The target is an F-box domain-containing protein from Mesangiospermae.

Target sequence: MGASLSSQTEGTNRTGMRPGLGDIPEGCLACVFMNLTPPEICNLARLNRAFRGAASSDSIWVKKLPTNYQDLLNLLPPERYQNMSKKDIFALLSRPVPFDDGYKEVWLDRVTGRVCMAISAKGMAITGIDDRRYWNRVSTEESRFDINIITFRC

Starting binder sequence: DLDVTLASGAGVRTVTVRIPGDDDDDTGTLTITAVKSDDHLTLDADSTLPTDAVIIAVLLVLARLLDQPDYDDVVQITVRHRGETVTLRRRR

Predicted complex (target, then binder):
């Protein structure tokens, strides 16, 4: 389809004749970003306006989010995320989300997108931090998050 | 996806990229030479591959380099390919 804006002046005639690094097709950018980690994507997004635009695509960021990311969002009021892009949702969930009266936090690892949880010692039965029965019970009770890493805090 | 080998010395890195699936006549290699001087990074791509494949490979290499601590101070990036030069500036 033609121009989406009335002032499409600088890119069209040069893009057609010289597909250089400044005129990279969006499909090529999507291919690149699908193979990069979130920090690597952000590093490229800072270099060029076209890179920044392509790096914000939901189709890329939905692949960086865990399949169960909605379960993490359900810990937050819907108004915190309801109009966010998938990129912004990834950034939101990369910060700890407290739950269970603040005794637990869950977040995404910024590089891998893996789900991490921290559990406060205050929220544990007084049986010791190495109690495998407690650890197994937490893993079962919070299975909806598909947790990859659990950390205990004093 | 990319088979990347880094060779380094005195601020020079050479990356050899092999792209699977283009092995009909053994022309599926691309050499990217990365030279860092102060806050300026130059990548020179030497390849017979199609331009879109070179662009993809250069961007993947660049993203990997900029993620390394040695490149945290890079502000300006120059990419050369087939006599064309593009300058990119990192926001800081």
């Amino acid at each position: 389809m033609g121009a989406s804006l009335s002032s499409q002046t600088e890119g069209t005639n040069r893009t057609g004749m010289r597909p250089g690094l400044g005129d990279i097709p969006e499909g090529c950018l999507a291919c690149v970003f699908m193979n990069l980690t979130p920090p690597e994507i952000c590093n490229l997004a800072r270099l060029n306006r076209a890179f920044r635009g392509a790096a914000s695509s939901d189709s890329i960021w939905v692949k960086k989010l865990p399949t169960n990311y909605q379960d993490l969002l359900n810990l937050l009021p819907p108004e915190r995320y309801q109009n966010m892009s998938k990129k912004d949702i990834f950034a939101l969930l990369s910060r700890p989300v407290p739950f269970d009266d603040g005794y637990k936090e869950v977040w995404l690892d910024r590089v891998t997108g893996r789900v991490c949880m921290a559990i406060s010692a205050k929220g544990m039965a007084i049986t010791g931090i190495d109690d495998r029965r407690y650890w197994n019970r937490v893993s079962t009770e919070e299975s909806r998050f598909d947790i990859n890493i659990i950390t205990f805090r004093c | 996806d990319l088979d990347v080998t880094l060779a380094s010395g005195a601020g020079v890195r050479t990356v050899t990229v092999r792209i699977p699936g283009d092995d009909d006549d053994d022309t599926g290699t691309l050499t990217i030479t990365a030279v860092k001087s102060d806050d300026h990074l130059t990548l020179d791509a030497d390849s017979t591959l199609p331009t879109d494949a070179v662009i993809i490979a250069v961007l993947l290499v660049l993203a990997r380099l900029l993620d390394q601590p040695d490149y945290d101070d890079v502000v300006q990036i120059t990419v050369r390919h087939r006599g064309e030069t593009v300058t990119l500036r990192r926001r800081r």

Every structure and binding outcome here is a computed prediction, with no affinity measurement behind it.

## Positions 67 and 84

The binder's Asp67 lies against the target's Glu40, a like charge, while its Glu84 grazes the target's Arg18 and Gly20. What happens on changing aspartate 67 to arginine and glutamate 84 to arginine?

Predicted affinity is lower than for the starting design, which remains the incumbent, the best so far. The mutant has no reliable docked structure, so any benefit from relieving the repulsion at 67 cannot be seen.

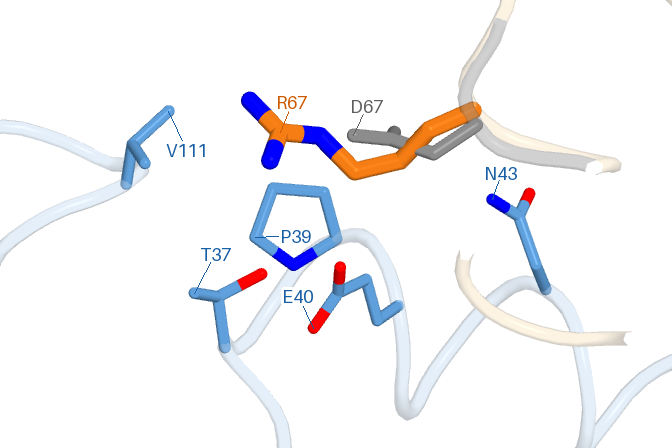
Aspartate 67 to arginine, overlaid on the earlier pose near the target's Glu40 and Asn43, with the old side chain gray, the new one orange and target residues blue. In every panel, a dashed line is a polar contact in that particular model; the text counts only contacts that most of the models share.

## Positions 60 and 89

Leu60, on the binder's helix, rests on the target's Val32 and Leu36, and the binder's Arg89 only brushes the target's Arg46 and Leu47. How do leucine 60 to asparagine and arginine 89 to lysine fare?

The pair is predicted to weaken binding, and the mutant's placement is uncertain. A polar amide against hydrophobic side chains is the likelier cause, though neither mutation is tested alone.

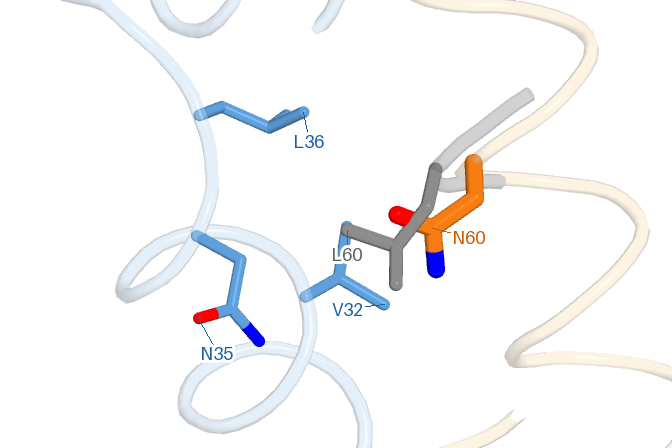
Leucine 60 to asparagine, with the target's Val32, Asn35 and Leu36.

## Position 84

The binder's Glu84 sits on a strand, just within reach of the target's Arg18 and Gly20. What does glutamate 84 to arginine do by itself?

It lowers predicted affinity and leaves no dependable pose. A positive charge near the target's Arg18 may be unwelcome, or the glutamate may help more than its faint contact suggests. This mutation alone could account for the first mutant's result.

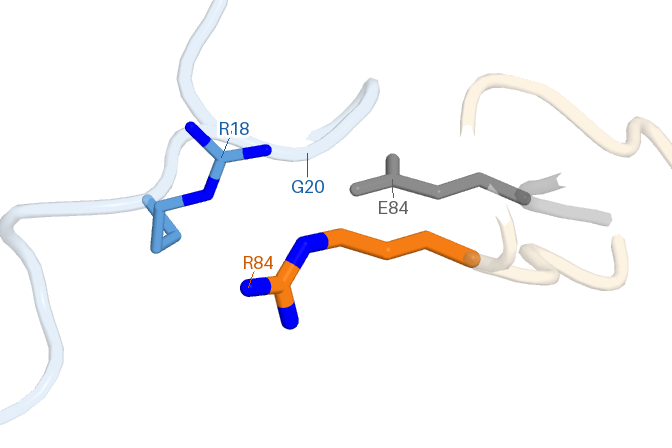
Glutamate 84 to arginine, beside the target's Arg18 and Gly20.

## Positions 62 and 66

On the binder's helix, Leu62 meets the target's Leu44 and Leu47, and Leu66 meets the target's Asn43 and Leu47. What follows from leucine 62 to tyrosine with leucine 66 to asparagine?

Predicted affinity falls, and the complex cannot be modelled with confidence. The tyrosine may crowd the target's leucines, or the asparagine may cover them poorly.

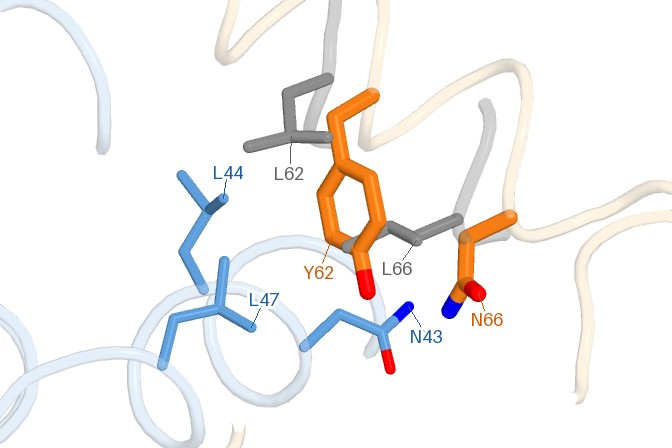
Leucine 62 to tyrosine and leucine 66 to asparagine, overlaid on the earlier pose with the target's Asn43, Leu44 and Leu47.

## Position 55

Ile55, on the binder's helix, nestles against Leu21 and Ile24 in a target loop. Does isoleucine 55 to valine make a difference?

It is predicted to weaken binding, with no trustworthy pose. Valine keeps the branched shape but is one carbon shorter, so full hydrophobic reach probably matters here.

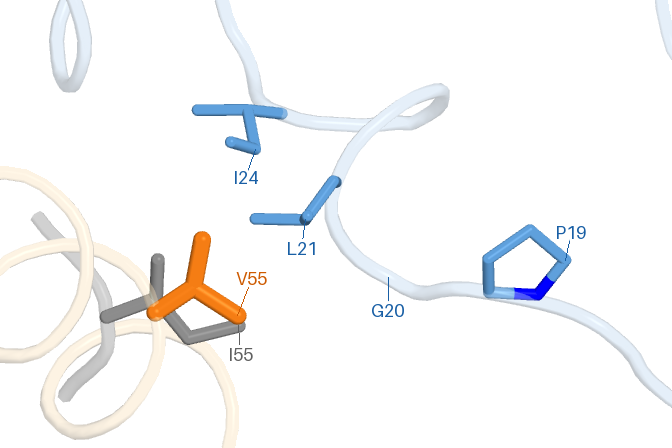
Isoleucine 55 to valine, near the target's Gly20, Leu21 and Ile24.

## Positions 56 and 84

The binder's Ile56 covers the target's Cys28, Cys31 and Val32, while its Glu84 skims the target's Arg18 and Gly20. What comes of isoleucine 56 to leucine plus glutamate 84 to isoleucine?

The mutant's predicted affinity is lower, and its docking is unresolved. Leucine may fit differently, but losing the glutamate, a feature of earlier setbacks, could be explanation enough.

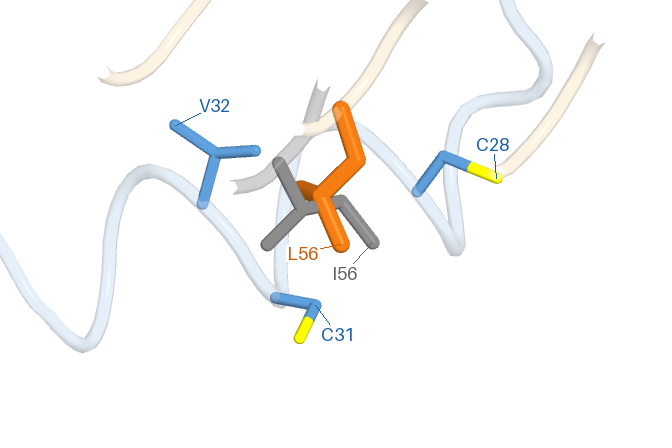
Isoleucine 56 to leucine, with the target's Cys28, Cys31 and Val32.

## Positions 64 and 67

The binder's Arg64 hydrogen-bonds to the backbone of the target's Asn35 and lies along the target's Glu40, forming a salt bridge. The binder's Asp67 sits by that same glutamate. What is the effect of arginine 64 to lysine and aspartate 67 to threonine?

Predicted affinity is about the same, so the incumbent stays. Lys64 keeps the salt bridge without the hydrogen bond, and Thr67 touches the glutamate without repelling it. Elsewhere, the binder's Leu88 reaches the target's Leu21, and its Arg91 makes a backbone hydrogen bond with the target's Arg46. Gains and losses may cancel.

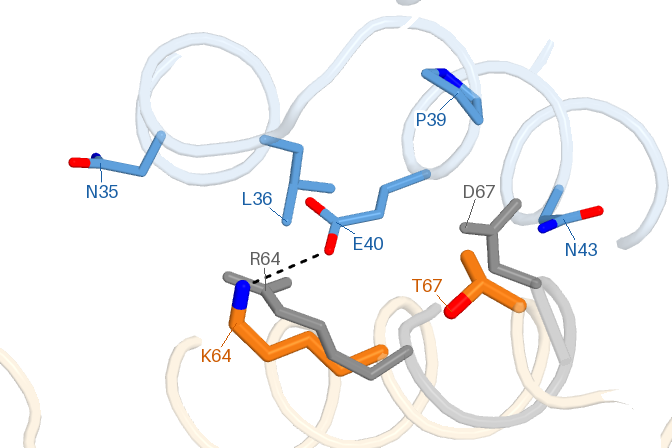
Arginine 64 to lysine and aspartate 67 to threonine, around the target's Asn35 and Glu40.

## Position 51

Thr51, on the binder's helix, has only a glancing contact with the target's Pro19. How does threonine 51 to leucine compare?

Predicted binding is essentially unchanged, and the mutation is not kept. The leucine leans on the target's Arg18, but a contact at the rim probably buries too little surface to matter.

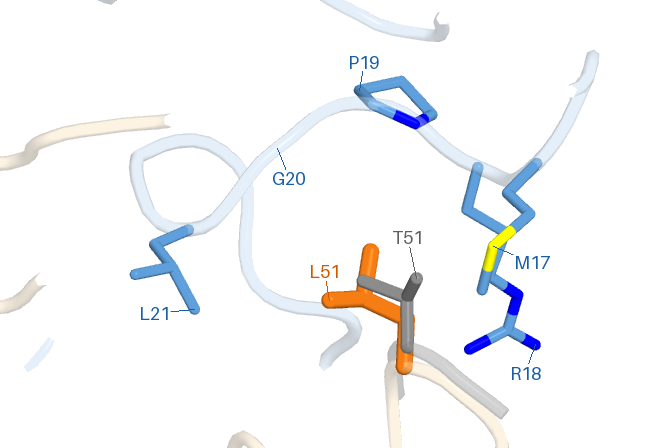
Threonine 51 to leucine, near the target's Arg18 and Pro19, with the old binder overlaid on the new pose.

## Positions 1 and 84

The binder's Asp1 makes no lasting contact with the target, and its Glu84 lightly touches the target's Arg18 and Gly20. Where do aspartate 1 to glycine and glutamate 84 to histidine lead?

They lead to lower predicted affinity and an uncertain pose. Position 84 is the stronger suspect, since mutants carrying arginine, isoleucine or histidine there all fall behind.

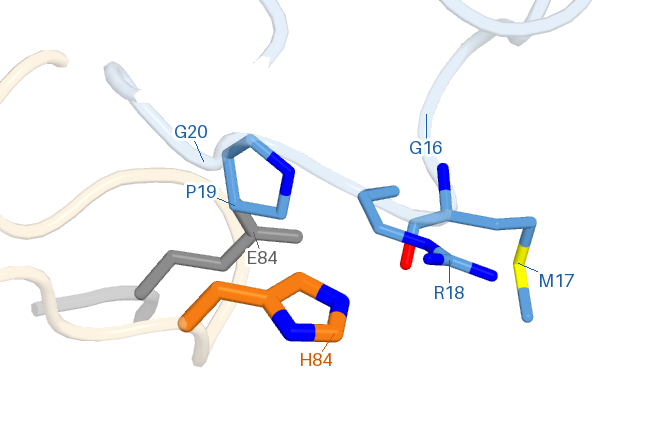
Glutamate 84 to histidine, beside the target's Arg18, Pro19 and Gly20.

## Positions 55 and 59

The binder's Ile55 contacts the target's Leu21 and Ile24. One helical turn along, Leu59 sits among the target's Ile24, Val32 and Phe51. How do isoleucine 55 to alanine and leucine 59 to isoleucine perform?

Together they are predicted to weaken binding, and no clear pose emerges. Alanine shortens position 55 even more than valine does, which may suffice, leaving the effect at 59 unknown.

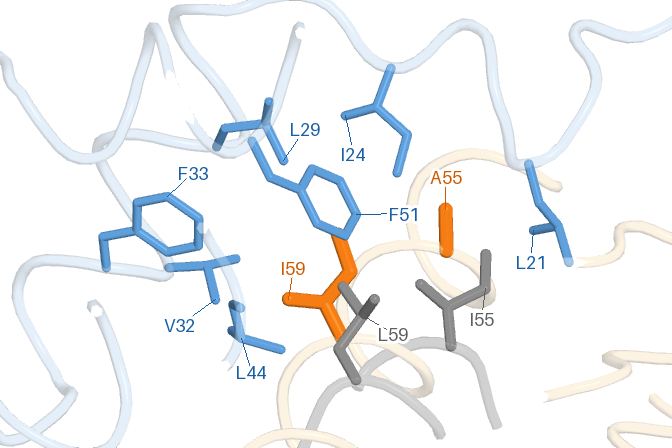
Isoleucine 55 to alanine and leucine 59 to isoleucine, with the target's Leu21, Ile24, Val32 and Phe51.

## Positions 59 and 88

The binder's Leu59 touches the target's Ile24, Val32 and Phe51, and its Leu88, on a strand, touches the target's Leu47. What about leucine 59 to phenylalanine with leucine 88 to tyrosine?

Predicted affinity is much higher, and this mutant becomes the incumbent. Phe59 keeps the old partners and adds the target's Leu44, while Tyr88 spans the target's Leu47 and Phe51. The binder's Glu84 now settles on the target's Gly20 and hydrogen-bonds to its Leu21 backbone, although the binder's Leu66 slips off the target's Leu47. The rings probably fill this hydrophobic surface more fully, but their shares cannot be separated here.

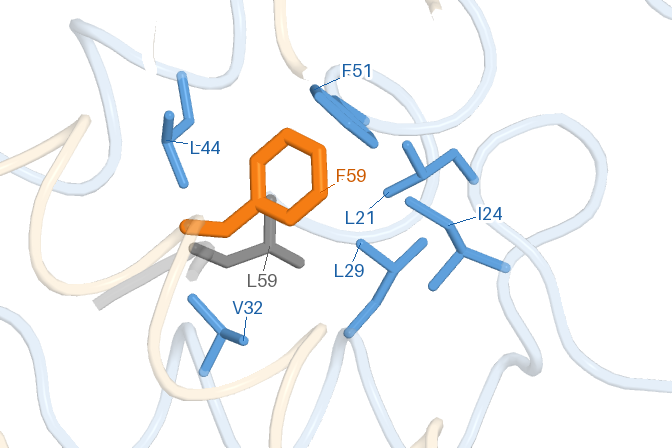
Leucine 59 to phenylalanine, among the target's Ile24, Val32, Leu44 and Phe51.

## Position 55 again

In the incumbent, the binder's Ile55 lies against the target's Gly20 and Ile24. What does isoleucine 55 to arginine bring?

Predicted affinity drops sharply, and the binder has no convincing placement. Arginine offers length but brings a charge to a largely nonpolar spot. Taken with valine and alanine, this suggests the position needs both size and hydrophobicity.

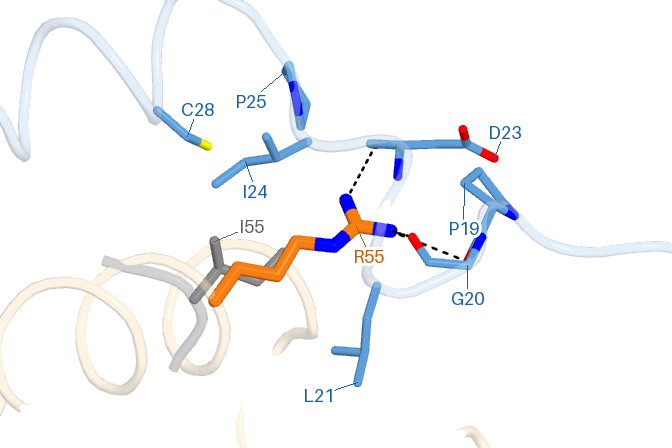
Isoleucine 55 to arginine, near the target's Gly20, Asp23 and Ile24.

## Positions 64 and 89

The binder's Arg64 bonds to the target's Asn35 backbone and pairs with its Glu40, while the binder's Arg89 grazes the target's Arg46 and Leu47. What results from arginine 64 to lysine and arginine 89 to leucine?

The pair is predicted to strengthen binding, and both mutations are carried forward. Lys64 keeps the salt bridge and trades the hydrogen bond for contact with the target's Leu36. Leu89 stays marginal, though it removes a positive charge near the target's Arg46. Either could help, and the earlier Lys64 mutant showed no net gain.

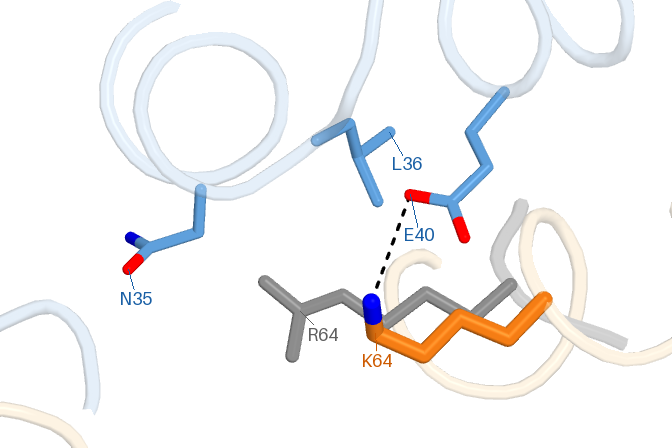
Arginine 64 to lysine, with the target's Asn35, Leu36 and Glu40 and the old binder overlaid on the new pose.

## Position 60

The binder's Leu60 still rests on the target's Val32 and Leu36. How does leucine 60 to isoleucine turn out?

Predicted affinity is higher, making this the new incumbent. Ile60 holds both contacts and also meets the target's Asn35. Isoleucine matches leucine in size and is similarly hydrophobic, so the gain probably comes from shape.

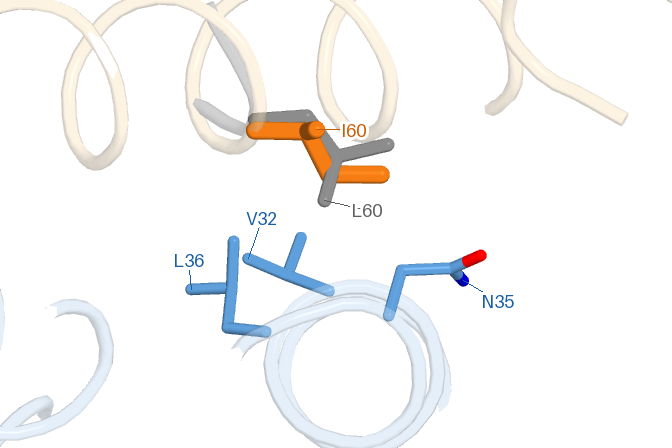
Leucine 60 to isoleucine, with the target's Val32, Asn35 and Leu36.

## Positions 56 and 88

The binder's Ile56 lies over the target's Cys28, Cys31 and Val32, and its Tyr88 over the target's Leu47 and Phe51. What happens with isoleucine 56 to threonine and tyrosine 88 to isoleucine?

These are predicted to weaken binding greatly. Thr56 loses the target's Cys28, and Ile88 loses its Phe51. The binder's Phe59 also leaves the target's Leu44, and hydrogen bonds from the binder's Ala63 and Glu84 vanish. New contacts from the binder's Leu66 and Asp67 apparently cannot compensate for the smaller side chains.

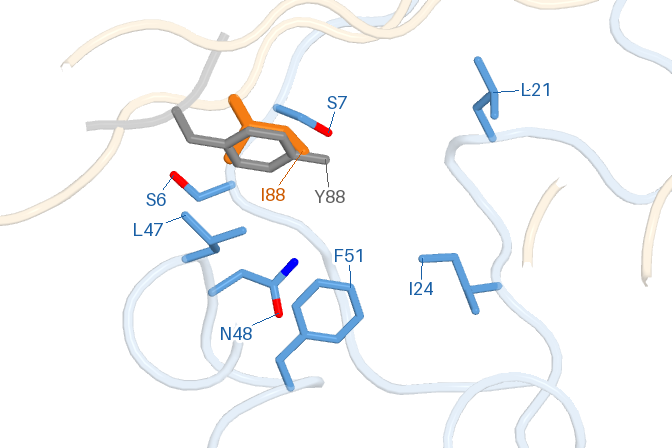
Tyrosine 88 to isoleucine, near the target's Leu21, Leu47 and Phe51.

## Positions 60 and 63

The binder's Ile60 touches the target's Val32, Asn35 and Leu36. Its Ala63 tucks against the target's Leu36, Glu40 and Leu44, and its backbone hydrogen-bonds to the target's Asn43. What follows isoleucine 60 to tyrosine and alanine 63 to methionine?

Predicted affinity is far lower, with no credible pose. Both mutations add bulk where the helix already lies close to the target, so crowding by either is plausible.

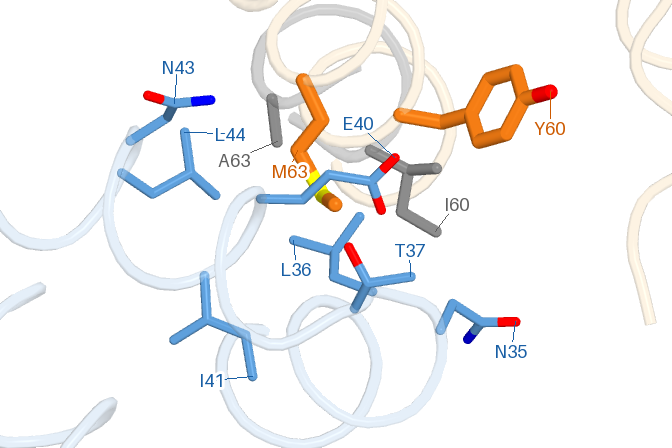
Isoleucine 60 to tyrosine and alanine 63 to methionine, overlaid on the earlier pose with the target's Leu36, Glu40 and Leu44.

## Positions 56 and 59

The binder's Ile56 meets the target's Cys28, Cys31 and Val32, and its Phe59 meets the target's Ile24, Val32, Leu44 and Phe51. How do isoleucine 56 to threonine and phenylalanine 59 to leucine fare?

Predicted affinity is roughly level, and the incumbent stands. Thr56 gives up the target's Cys28, Leu59 gives up its Ile24 and Leu44, and the binder's Glu84 loses contacts. New contacts from the binder's Leu66 and Arg91 may offset this. Since Thr56 is tolerated here, the earlier steep fall more likely reflects losing Tyr88, which may matter more than Phe59.

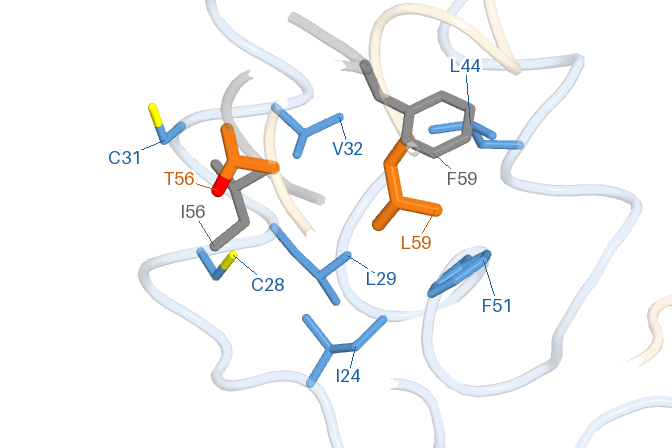
Isoleucine 56 to threonine and phenylalanine 59 to leucine, with the target's Cys28, Val32, Leu44 and Phe51.

## Position 79

Val79, on a binder strand, presses against the target's Leu21. What does valine 79 to phenylalanine do?

It is predicted to weaken binding. The ring still touches that leucine, and the binder's Ile55 shifts onto it from the target's Gly20. The binder's Glu84 loses its hydrogen bond to the target's Gly22 backbone, and its Arg90 leaves the target's Leu47. The extra bulk seems to disturb neighboring contacts.

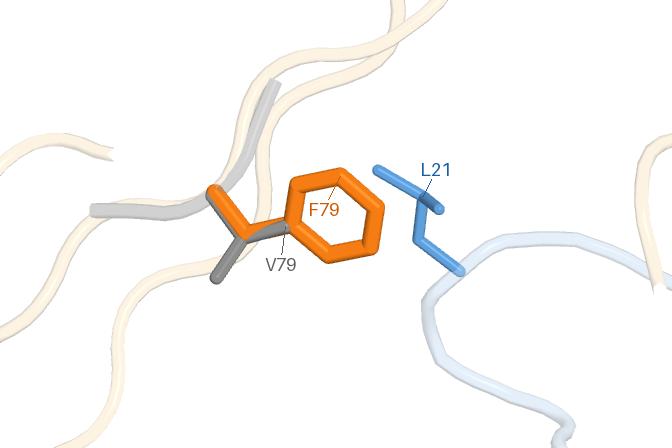
Valine 79 to phenylalanine, beside the target's Leu21, with the old binder overlaid on the new pose.

## What the predictions favor

The best design carries leucine 59 to phenylalanine, leucine 60 to isoleucine, arginine 64 to lysine, leucine 88 to tyrosine and arginine 89 to leucine. Its interface is confidently modelled, and its predicted affinity is much higher than the starting design's.

Final binder sequence: DLDVTLASGAGVRTVTVRIPGDDDDDTGTLTITAVKSDDHLTLDADSTLPTDAVIIAVFIVLAKLLDQPDYDDVVQITVRHRGETVTYLRRR

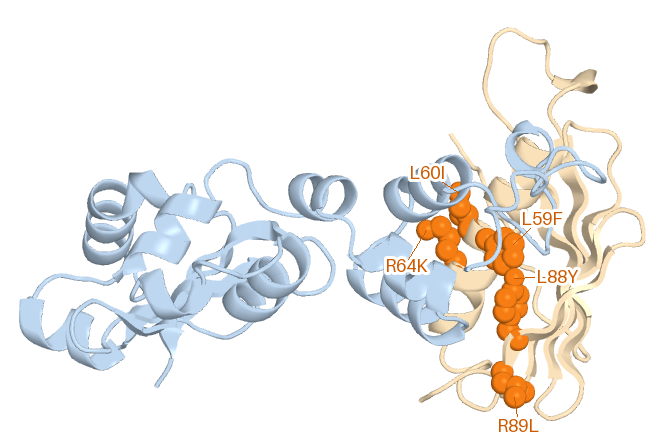
The whole final complex, with the target pale blue, the binder pale orange and the side chains that differ from the start as orange spheres.

The predictions favor a binder that covers the target's hydrophobic surface, from Leu21 and Ile24 across Val32 and Leu36 to Leu44, Leu47 and Phe51, with a helix and adjoining strands. On the binder's helix, that means isoleucine at 55 and 60, a large hydrophobic residue at 59, probably a small one at 63, and a positive charge at 64 to pair with the target's Glu40. On the strands, they favor tyrosine at 88 to reach the target's Phe51, compact valine at 79, and glutamate at 84, which hydrogen-bonds to the backbone of the target's Leu21 and Gly22.

They argue against shortening or charging binder position 55, enlarging 79 and replacing Glu84. With less certainty, because these mutations come in pairs, they also discourage losing the ring at 88, a polar or bulky residue at 60, added bulk at 63, and disturbing the leucines at 62 and 66.